The target is a DUF4365 domain-containing protein from Gammaproteobacteria, and the sequence shown may be just one domain of it. Its binding site combines an exposed strand edge with a largely hydrophobic surface formed by strands and a helix.

Target sequence: MDLILKGRGFTSGIRNPQLEIQLKCTAKNSGCSDYFSYQLPIKNYNDLRAENLLCPRYLFVLVVPKDTTGWLVHENDHMKVKHCCYWYSLSELQPTINTVKIPRKNLLTASSMLSLMELASQRGGAA

The starting design is a 65-residue minibinder: SKAQDAAVYRMILMMAEARSKGEALTVTVPLLNKNGEPVEIIAEFPGEYDKELEPYAAQIESLLQ

This is the structural model for those sequences.
């Protein structure tokens, strides 16, 4: 795993939950409106699916556009920058293979980051 | 909030930059939970180099300016 995320101040169970993150980058945005496809090396796929772990594991895919000039937003026009990071859990229902369909609804935001941490806190508190 | 979303995104960019250079980094991002209470996200990268990120290093650096 590449990255450790630690939480402080969470109260749903374990106060200092941890996540293990595999961080990837892509310039590709192929797929449909509901998901995009990412080819994940088999080693990472197996590492992210591992069970009986102390910390939950997630895939984070940072989308880096080929042309960074489109990252700026003019205030009047709201040319919103579409540079994002997406999260994904492989803990369920992957029939095979190293190509994953990452839901576009899995945008990494303050809200989704908090949700991942709250879930980790709750899981650690289950006794 | 929009500011908190940007802070989370910037945290990930900083981690990707550190990984592209093999440099250890720790970043703390303060957030407010759903009840308005303060929490912190602490991102830790131990400094292992990842050649898969090399093709993106310049773009990541540009985004962090």
């Amino acid at each position: 795993m590449d990255l450790i995320l630690k939480g402080r101040g969470f109260t749903s169970g374990i106060r200092n939950p941890q996540l293990e993150i595999q961080l990837k980058c892509t310039a590709k945005n192929s797929g449909c409106s509901d998901y995009f496809s990412y080819q994940l090396p088999i080693k990472n796929y197996n590492d992210l699916r591992a069970e009986n772990l102390l910390c939950p594991r997630y895939l984070f895919v940072l989308v880096v556009p080929k042309d960074t000039t489109g990252w700026l937003v003019h205030e009047n026009d709201h040319m919103k920058v579409k540079h994002c990071c997406y999260w994904y859990s492989l803990s369920e229902l992957q029939p095979t293979i190293n190509t994953v369909k990452i839901p576009r609804k899995n945008l990494l935001t303050a809200s989704s980051m908090l949700s991942l941490m709250e879930l980790a806190s709750q899981r650690g508190g289950a006794a | 909030s929009k500011a908190q979303d940007a802070a989370v995104y910037r945290m990930i960019l900083m981690m990707a930059e550190a990984r592209s250079k093999g440099e250890a980094l720790t970043v703390t991002v303060p957030l407010l939970n759903k009840n308005g209470e303060p929490v912190e996200i602490i991102a830790e990268f131990p400094g292992e180099y990842d050649k898969e990120l090399e093709p993106y290093a310049a773009q990541i650096e540009s985004l962090l300016q």

The binder's second strand pairs with target I4, K6 and R8, while its first helix lies against target F60, L62 and L108 and its second helix reaches target K24 to A27. All structures and binding effects here, however plausible, are computed rather than measured. Each round changes binder residues in the parent sequence, the best design so far, and only improvements are carried forward.

Round 1 tries Y9H/E44A. Y9, in the first helix, rests on target L62, W71, H83 and C84, and E44, in the second strand, forms a salt bridge with target K6. Does this variant bind more tightly than the parent sequence?

Result: No, predicted binding is essentially unchanged. H9 trades its packing for a hydrogen bond to the target's L108 backbone. A44 loses the salt bridge but keeps the strand pairing, which may matter more.

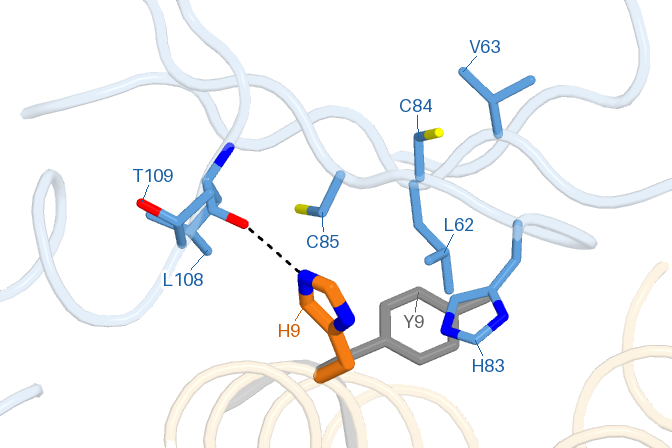
Y9H near target L62, H83, C84 and L108, with the old side chain gray, the new one orange and target residues blue. Dashes in these pictures mark polar contacts in a single prediction; the description keeps to bonds found in a majority of the models.

In round 2, strand residue I41 touches target F10, M113 and M117, while second-helix Y56 covers target C25 to A27 and L63 meets target W71. Would I41V/Y56L/L63A help or hurt the interaction?

Result: Neither, really, in the prediction. V41 keeps both target methionines and exchanges F10 for L5, L56 retains target C25, and A63 still reaches target W71. Smaller hydrophobic groups seem adequate here.

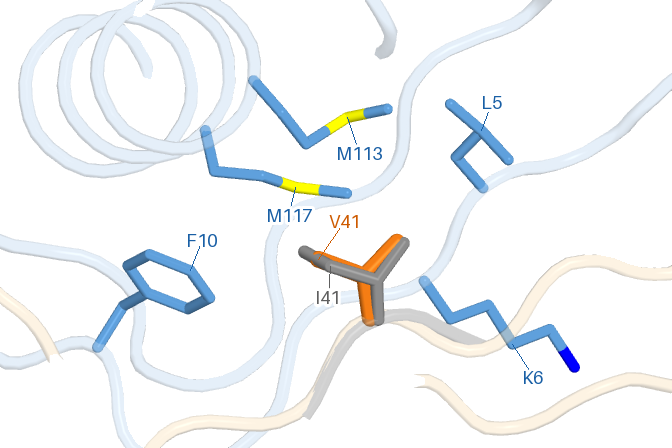
I41V among target L5, F10, M113 and M117.

Round 3 brings V8R/N33L/A43M. First-helix V8 sits against target L108 to A110, while strand residues N33 and A43 only graze target L114 and L3 to L5, respectively. Keep or toss?

Result: Toss; predicted binding worsens greatly. R8 loses target A110, although L33 gains target F10 and E118 and M43 presses on target L3 and L5. A charge at 8 or bulk at 43 may disturb a close fit.

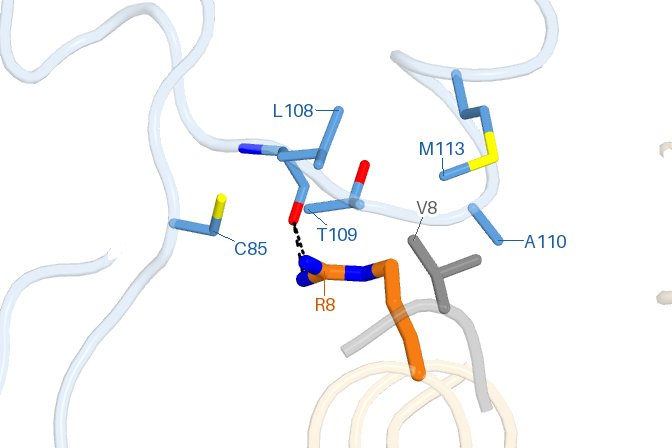
V8R beside target L108, T109 and A110.

Round 4 tests R19H/L63P. First-helix R19 forms a salt bridge with target D2, and L63 touches target W71. Is binding any tighter?

Result: No, it is predicted to stay about level. H19 hydrogen-bonds to target D2, and P63 has no lasting contact. Proline usually disrupts helices, but is probably tolerated so near the chain's end.

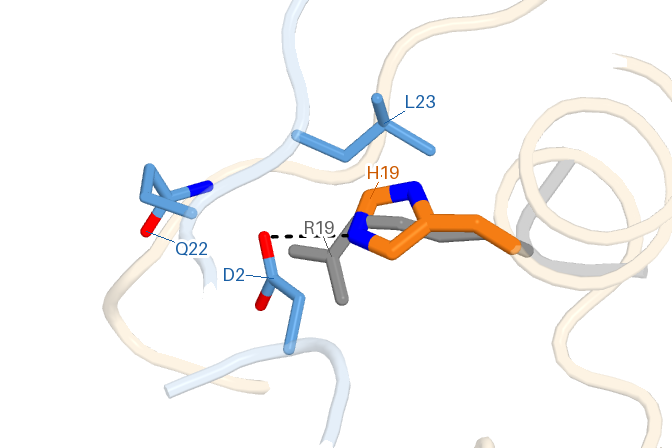
R19H near target D2, Q22 and L23.

Round 5 pairs M15V/L63K. First-helix M15 lies on target L3, and L63 on target W71. Would these changes help or hurt?

Result: They help, by prediction, and this becomes the parent sequence. V15 keeps target L3 and adds L23, which binder I12 and R19 now reach too. K63 makes no stable contact. The compact valine may let the helix settle closer, but neither change is tested alone.

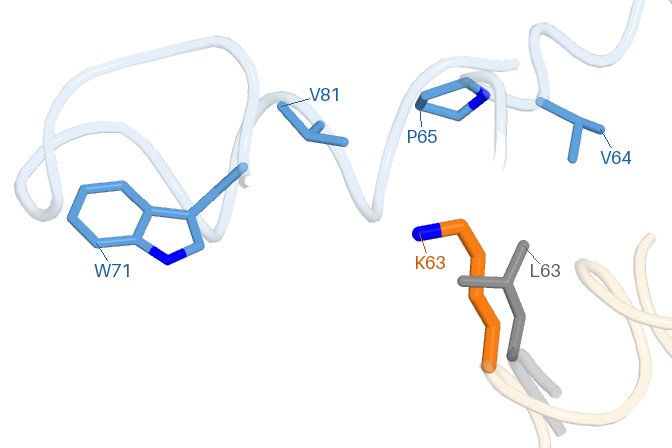
L63K near target V64, P65, W71 and V81.

Round 6 offers R19N/I42Q. R19 now contacts target D2 and L23, while strand residue I42 pairs with the target's K6 backbone and leans on its R8. Keep or toss?

Result: Either, as predicted binding is unaffected, so the parent sequence stays. N19 gives up the salt bridge, and Q42 keeps only the backbone bond. Neither old side chain appears essential.

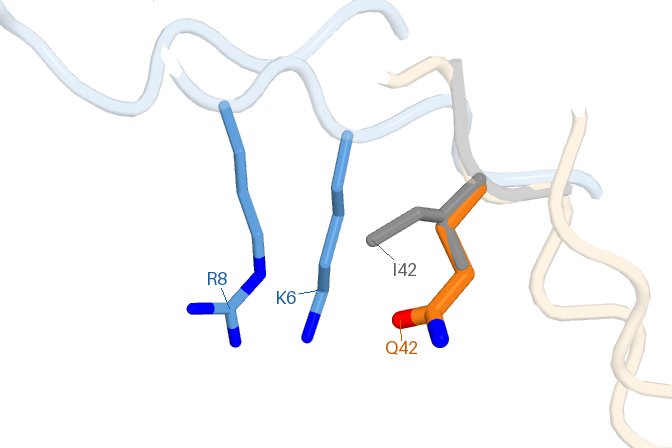
I42Q beside target K6 and R8.

Round 7 reverses two charges with R19E/E44R, at residues that form salt bridges with target D2 and K6. Does the variant bind more tightly?

Result: No, modelled binding is much the same. Both new residues face like charges, while binder E40 gains a salt bridge with target R8. The original pairs probably contribute little, as is common for charges exposed to water.

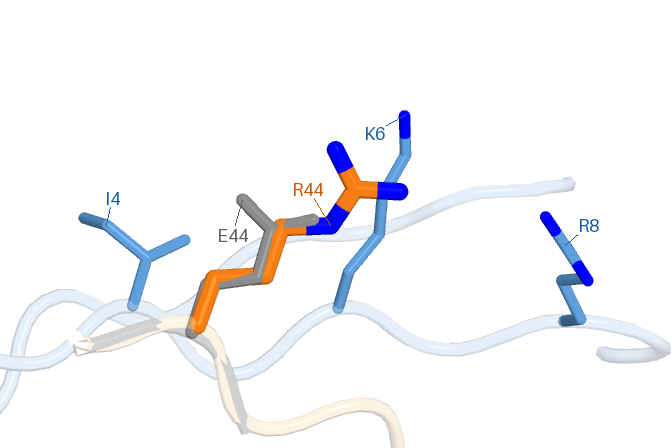
E44R near target I4, K6 and R8.

Round 8 makes E40S/I42V/E52F. E40 and I42 pair with the target's backbone at R8 and K6, and second-helix E52 forms a salt bridge with target K24. Help or hurt?

Result: Hurt, according to the prediction. The strand pairing survives, but F52 loses the salt bridge and only brushes target C25 and Y38. That loss may contribute, as may removing an acid near target R8.

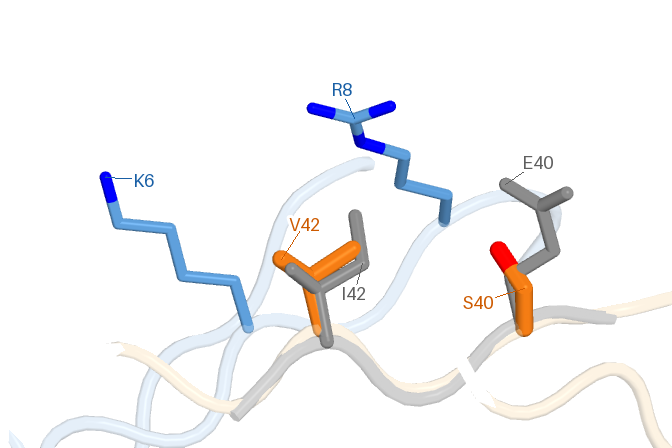
I42V and E40S alongside target K6 and R8.

Round 9 tries L32A/A43R/E52I. First-strand L32 skims target L114, A43 skims target L3 to L5, and E52 pairs with target K24. Keep or toss?

Result: Toss; predicted binding is far worse. No reliable bound arrangement emerges, so there are no new contacts to interpret. A long, charged arginine facing the target's leucines is one plausible cause.

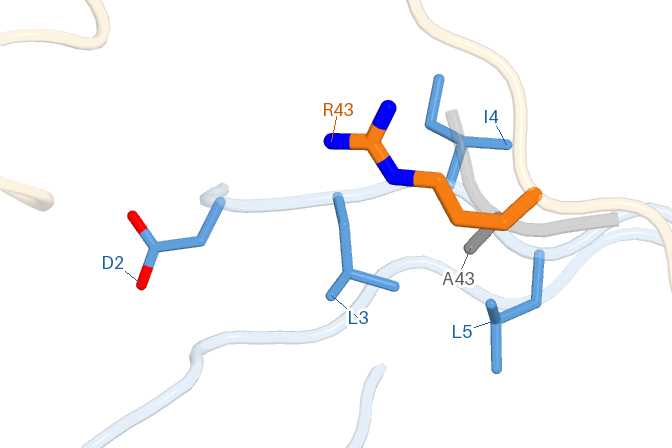
A43R with target D2, L3, I4 and L5.

Round 10 tests Y9F/P46K/K63L. Y9 now touches target L62 and K82 to C85, with a hydrogen bond to the K82 backbone. Loop residue P46 meets target D2, and K63 has no regular partner. Is binding tighter?

Result: No, the prediction hardly moves. F9 keeps much of the packing, K46 makes a backbone bond with target D2, and L63 reaches target H83. The tyrosine hydroxyl seems dispensable.

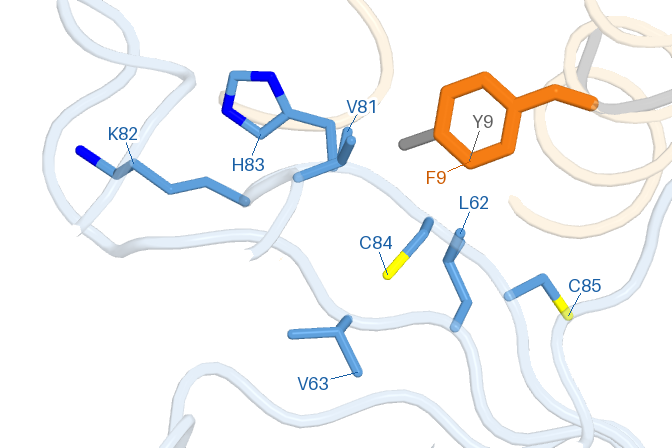
Y9F near target L62, K82, H83 and C84.

Round 11 combines Y9I/A43Y/Y56N. Y9 and A43 sit as before, and Y56 spans target C25 to A27 and V64. Would this help or hurt?

Result: It is predicted to hurt. The binder shifts, I9 touches only target C85, and N56 loses its hold. Y43 meets target L3 and L5, but binder E44 loses its backbone bond to target I4, suggesting that bulk at 43 pries the strands apart.

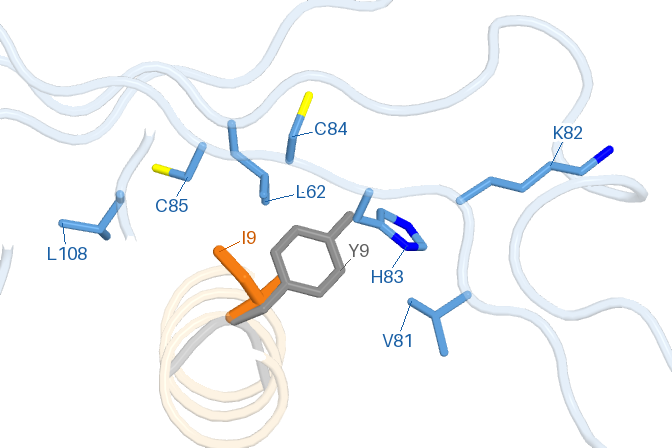
Y9I near target L62, H83, C84 and C85.

Round 12 makes E52D/I60L in the second helix, where E52 pairs with target K24 and I60 rests on target V64. Keep or toss?

Result: Toss; computed binding worsens. D52 keeps the salt bridge, while L60 leaves target V64 and scarcely reaches L62. Isoleucine's shape may matter, though the shorter acid could also cost something.

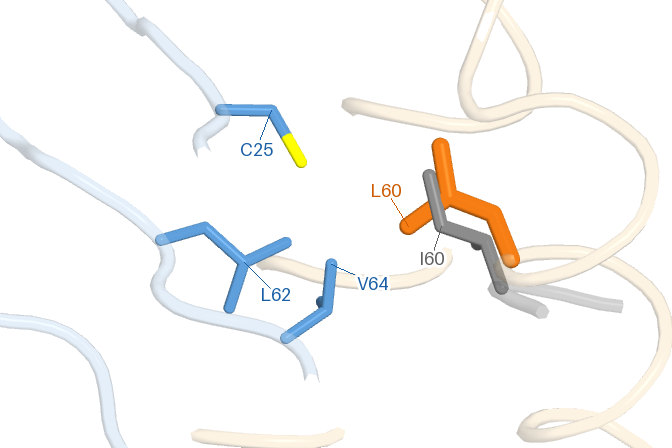
I60L near target C25, L62 and V64.

Round 13 tries Y9Q/L13I/E44V. Y9 and its helix neighbour L13 both touch target L62, and E44 pairs with target K6. Does this variant bind more tightly?

Result: No; predicted binding is weaker. Q9 hydrogen-bonds to the target backbone at C85 and L108, and V44 keeps the strand pairing. However, I13 only grazes target L62 and binder I12 loses it, so looser helix packing may contribute.

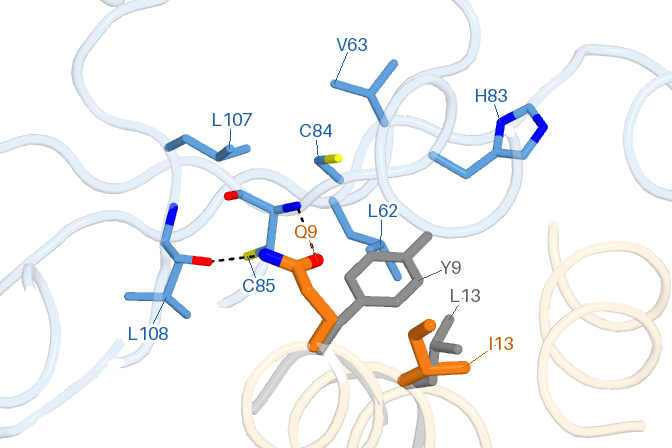
Y9Q and L13I near target L62, C84, C85 and L108.

Round 14 brings R19S/K63D. R19 contacts target D2 and L23, whereas K63 has no consistent partner. Help or hurt?

Result: Neither, by prediction. S19 loses both contacts and D63 just brushes target V64, suggesting that neither position needs a positive charge.

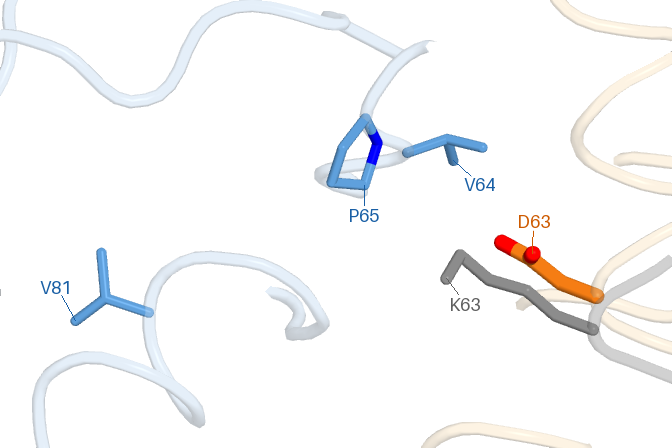
K63D near target V64, P65 and V81.

Round 15 tests Y9Q/L53M. Y9 lies across target L62 and K82 to C85, and second-helix L53 touches target C25. Keep or toss?

Result: Either; modelled binding is unaffected, and the parent sequence stays. Q9 makes only glancing contacts, while M53 extends over target L23 to C25. Unless methionine is compensating, this points to the other two changes in round 13.

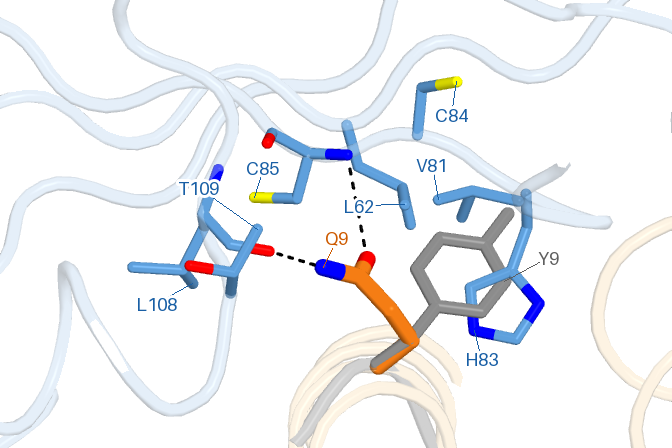
Y9Q near target V81, H83 and C84.

Round 16 makes E40S/E48D. E40 pairs with the target's R8 backbone, and loop residue E48 lies at the edge of target D2. Is binding tighter?

Result: No, it is predicted to weaken. S40 keeps the backbone bond, and D48 sits close to the like charge of target D2. Repulsion is possible, but E40S has now appeared in two setbacks, so it is also suspect.

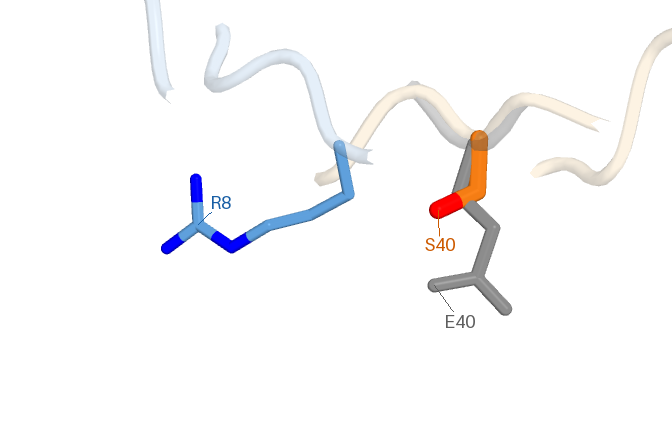
E40S beside target R8.

In round 17, strand residue V39 touches target G9 and F10, and I60 touches target V64. Would V39I/I60V help or hurt?

Result: Hurt, the prediction says. I39 adds target L114, but V60 has no lasting contact. As in round 12, losing the contact with target V64 is a likely, though not isolated, cause.

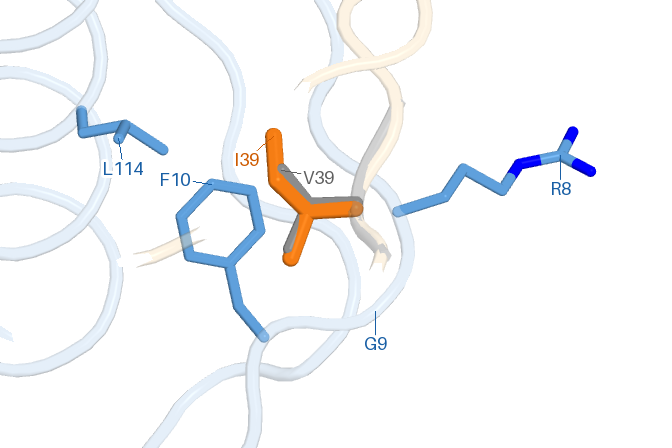
V39I near target G9, F10 and L114.

Round 18 offers Y9L/F45T/S62R. Y9 covers target L62 and K82 to C85, second-strand F45 rests on target D2, and second-helix S62 has no stable partner. Keep or toss?

Result: Keep; predicted binding improves, giving a new parent sequence. L9 touches target H83 and C84, T45 and binder R19 hydrogen-bond to the target's D2 backbone, and R62 remains unengaged. Threonine may suit that polar spot better than phenylalanine, but the three changes share the credit.

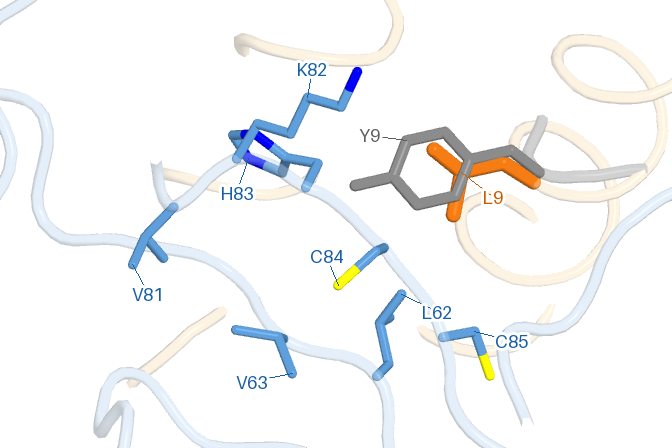
Y9L near target L62, H83 and C84.

Round 19 tries L9K/A16L/E44L. L9 meets target H83 and C84, first-helix A16 grazes target L23 and L62, and E44 pairs with target K6. Does this bind more tightly than the parent sequence?

Result: No, predicted binding is essentially unchanged. K9 hydrogen-bonds to the target's H83 backbone, and L44 keeps the strand pairing. L16 reaches target L23 and L62, but binder I12 and L13 lose L62, so the gain may cancel out.

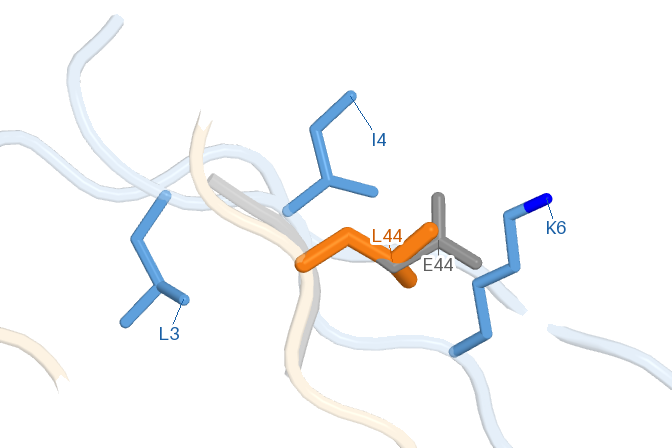
E44L near target L3, I4 and K6.

The best design overall comes from round 18. It carries Y9L/M15V/F45T/S62R/L63K and is predicted, with a confidently modelled interface, to bind better than the start.

Final sequence: SKAQDAAVLRMILMVAEARSKGEALTVTVPLLNKNGEPVEIIAETPGEYDKELEPYAAQIERKLQ

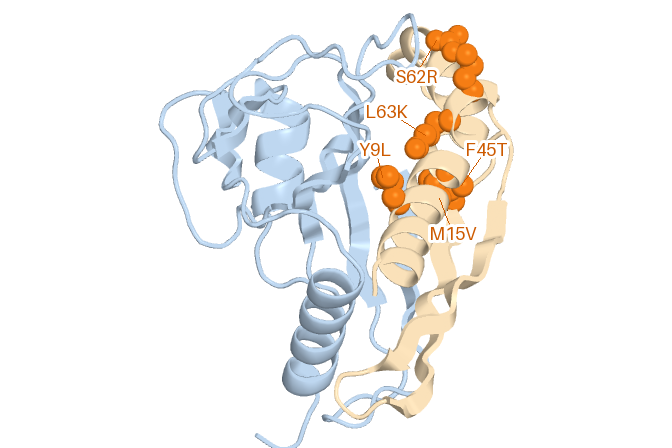
The final complex, with the target pale blue, the binder pale orange and side chains that differ from the start as orange spheres.

The predictions favor a binder that pairs its backbone at 40, 42 and 44 with target R8, K6 and I4, flanked by hydrophobic side chains: V39 and I41 against target F10, M113 and M117, and V8, I12 and L13 against target F60, L62 and L108 to A110. Valine at 15, on target L3, and threonine at 45, by target D2, each belong to an improvement, although none of these changes is tested alone.

They also favor retaining a small residue at 43, isoleucine at 60, glutamates at 40 and 52, and a hydrophobic group at 56 over target C25. Binder positions 9, 19, 44 and 63 accept varied chemistry, and the salt bridges at 19 and 44 appear optional. The clearest thing to avoid is bulk at 43, present in both of the largest predicted losses, followed by arginine at 8 and changes that pull binder position 60 away from target V64.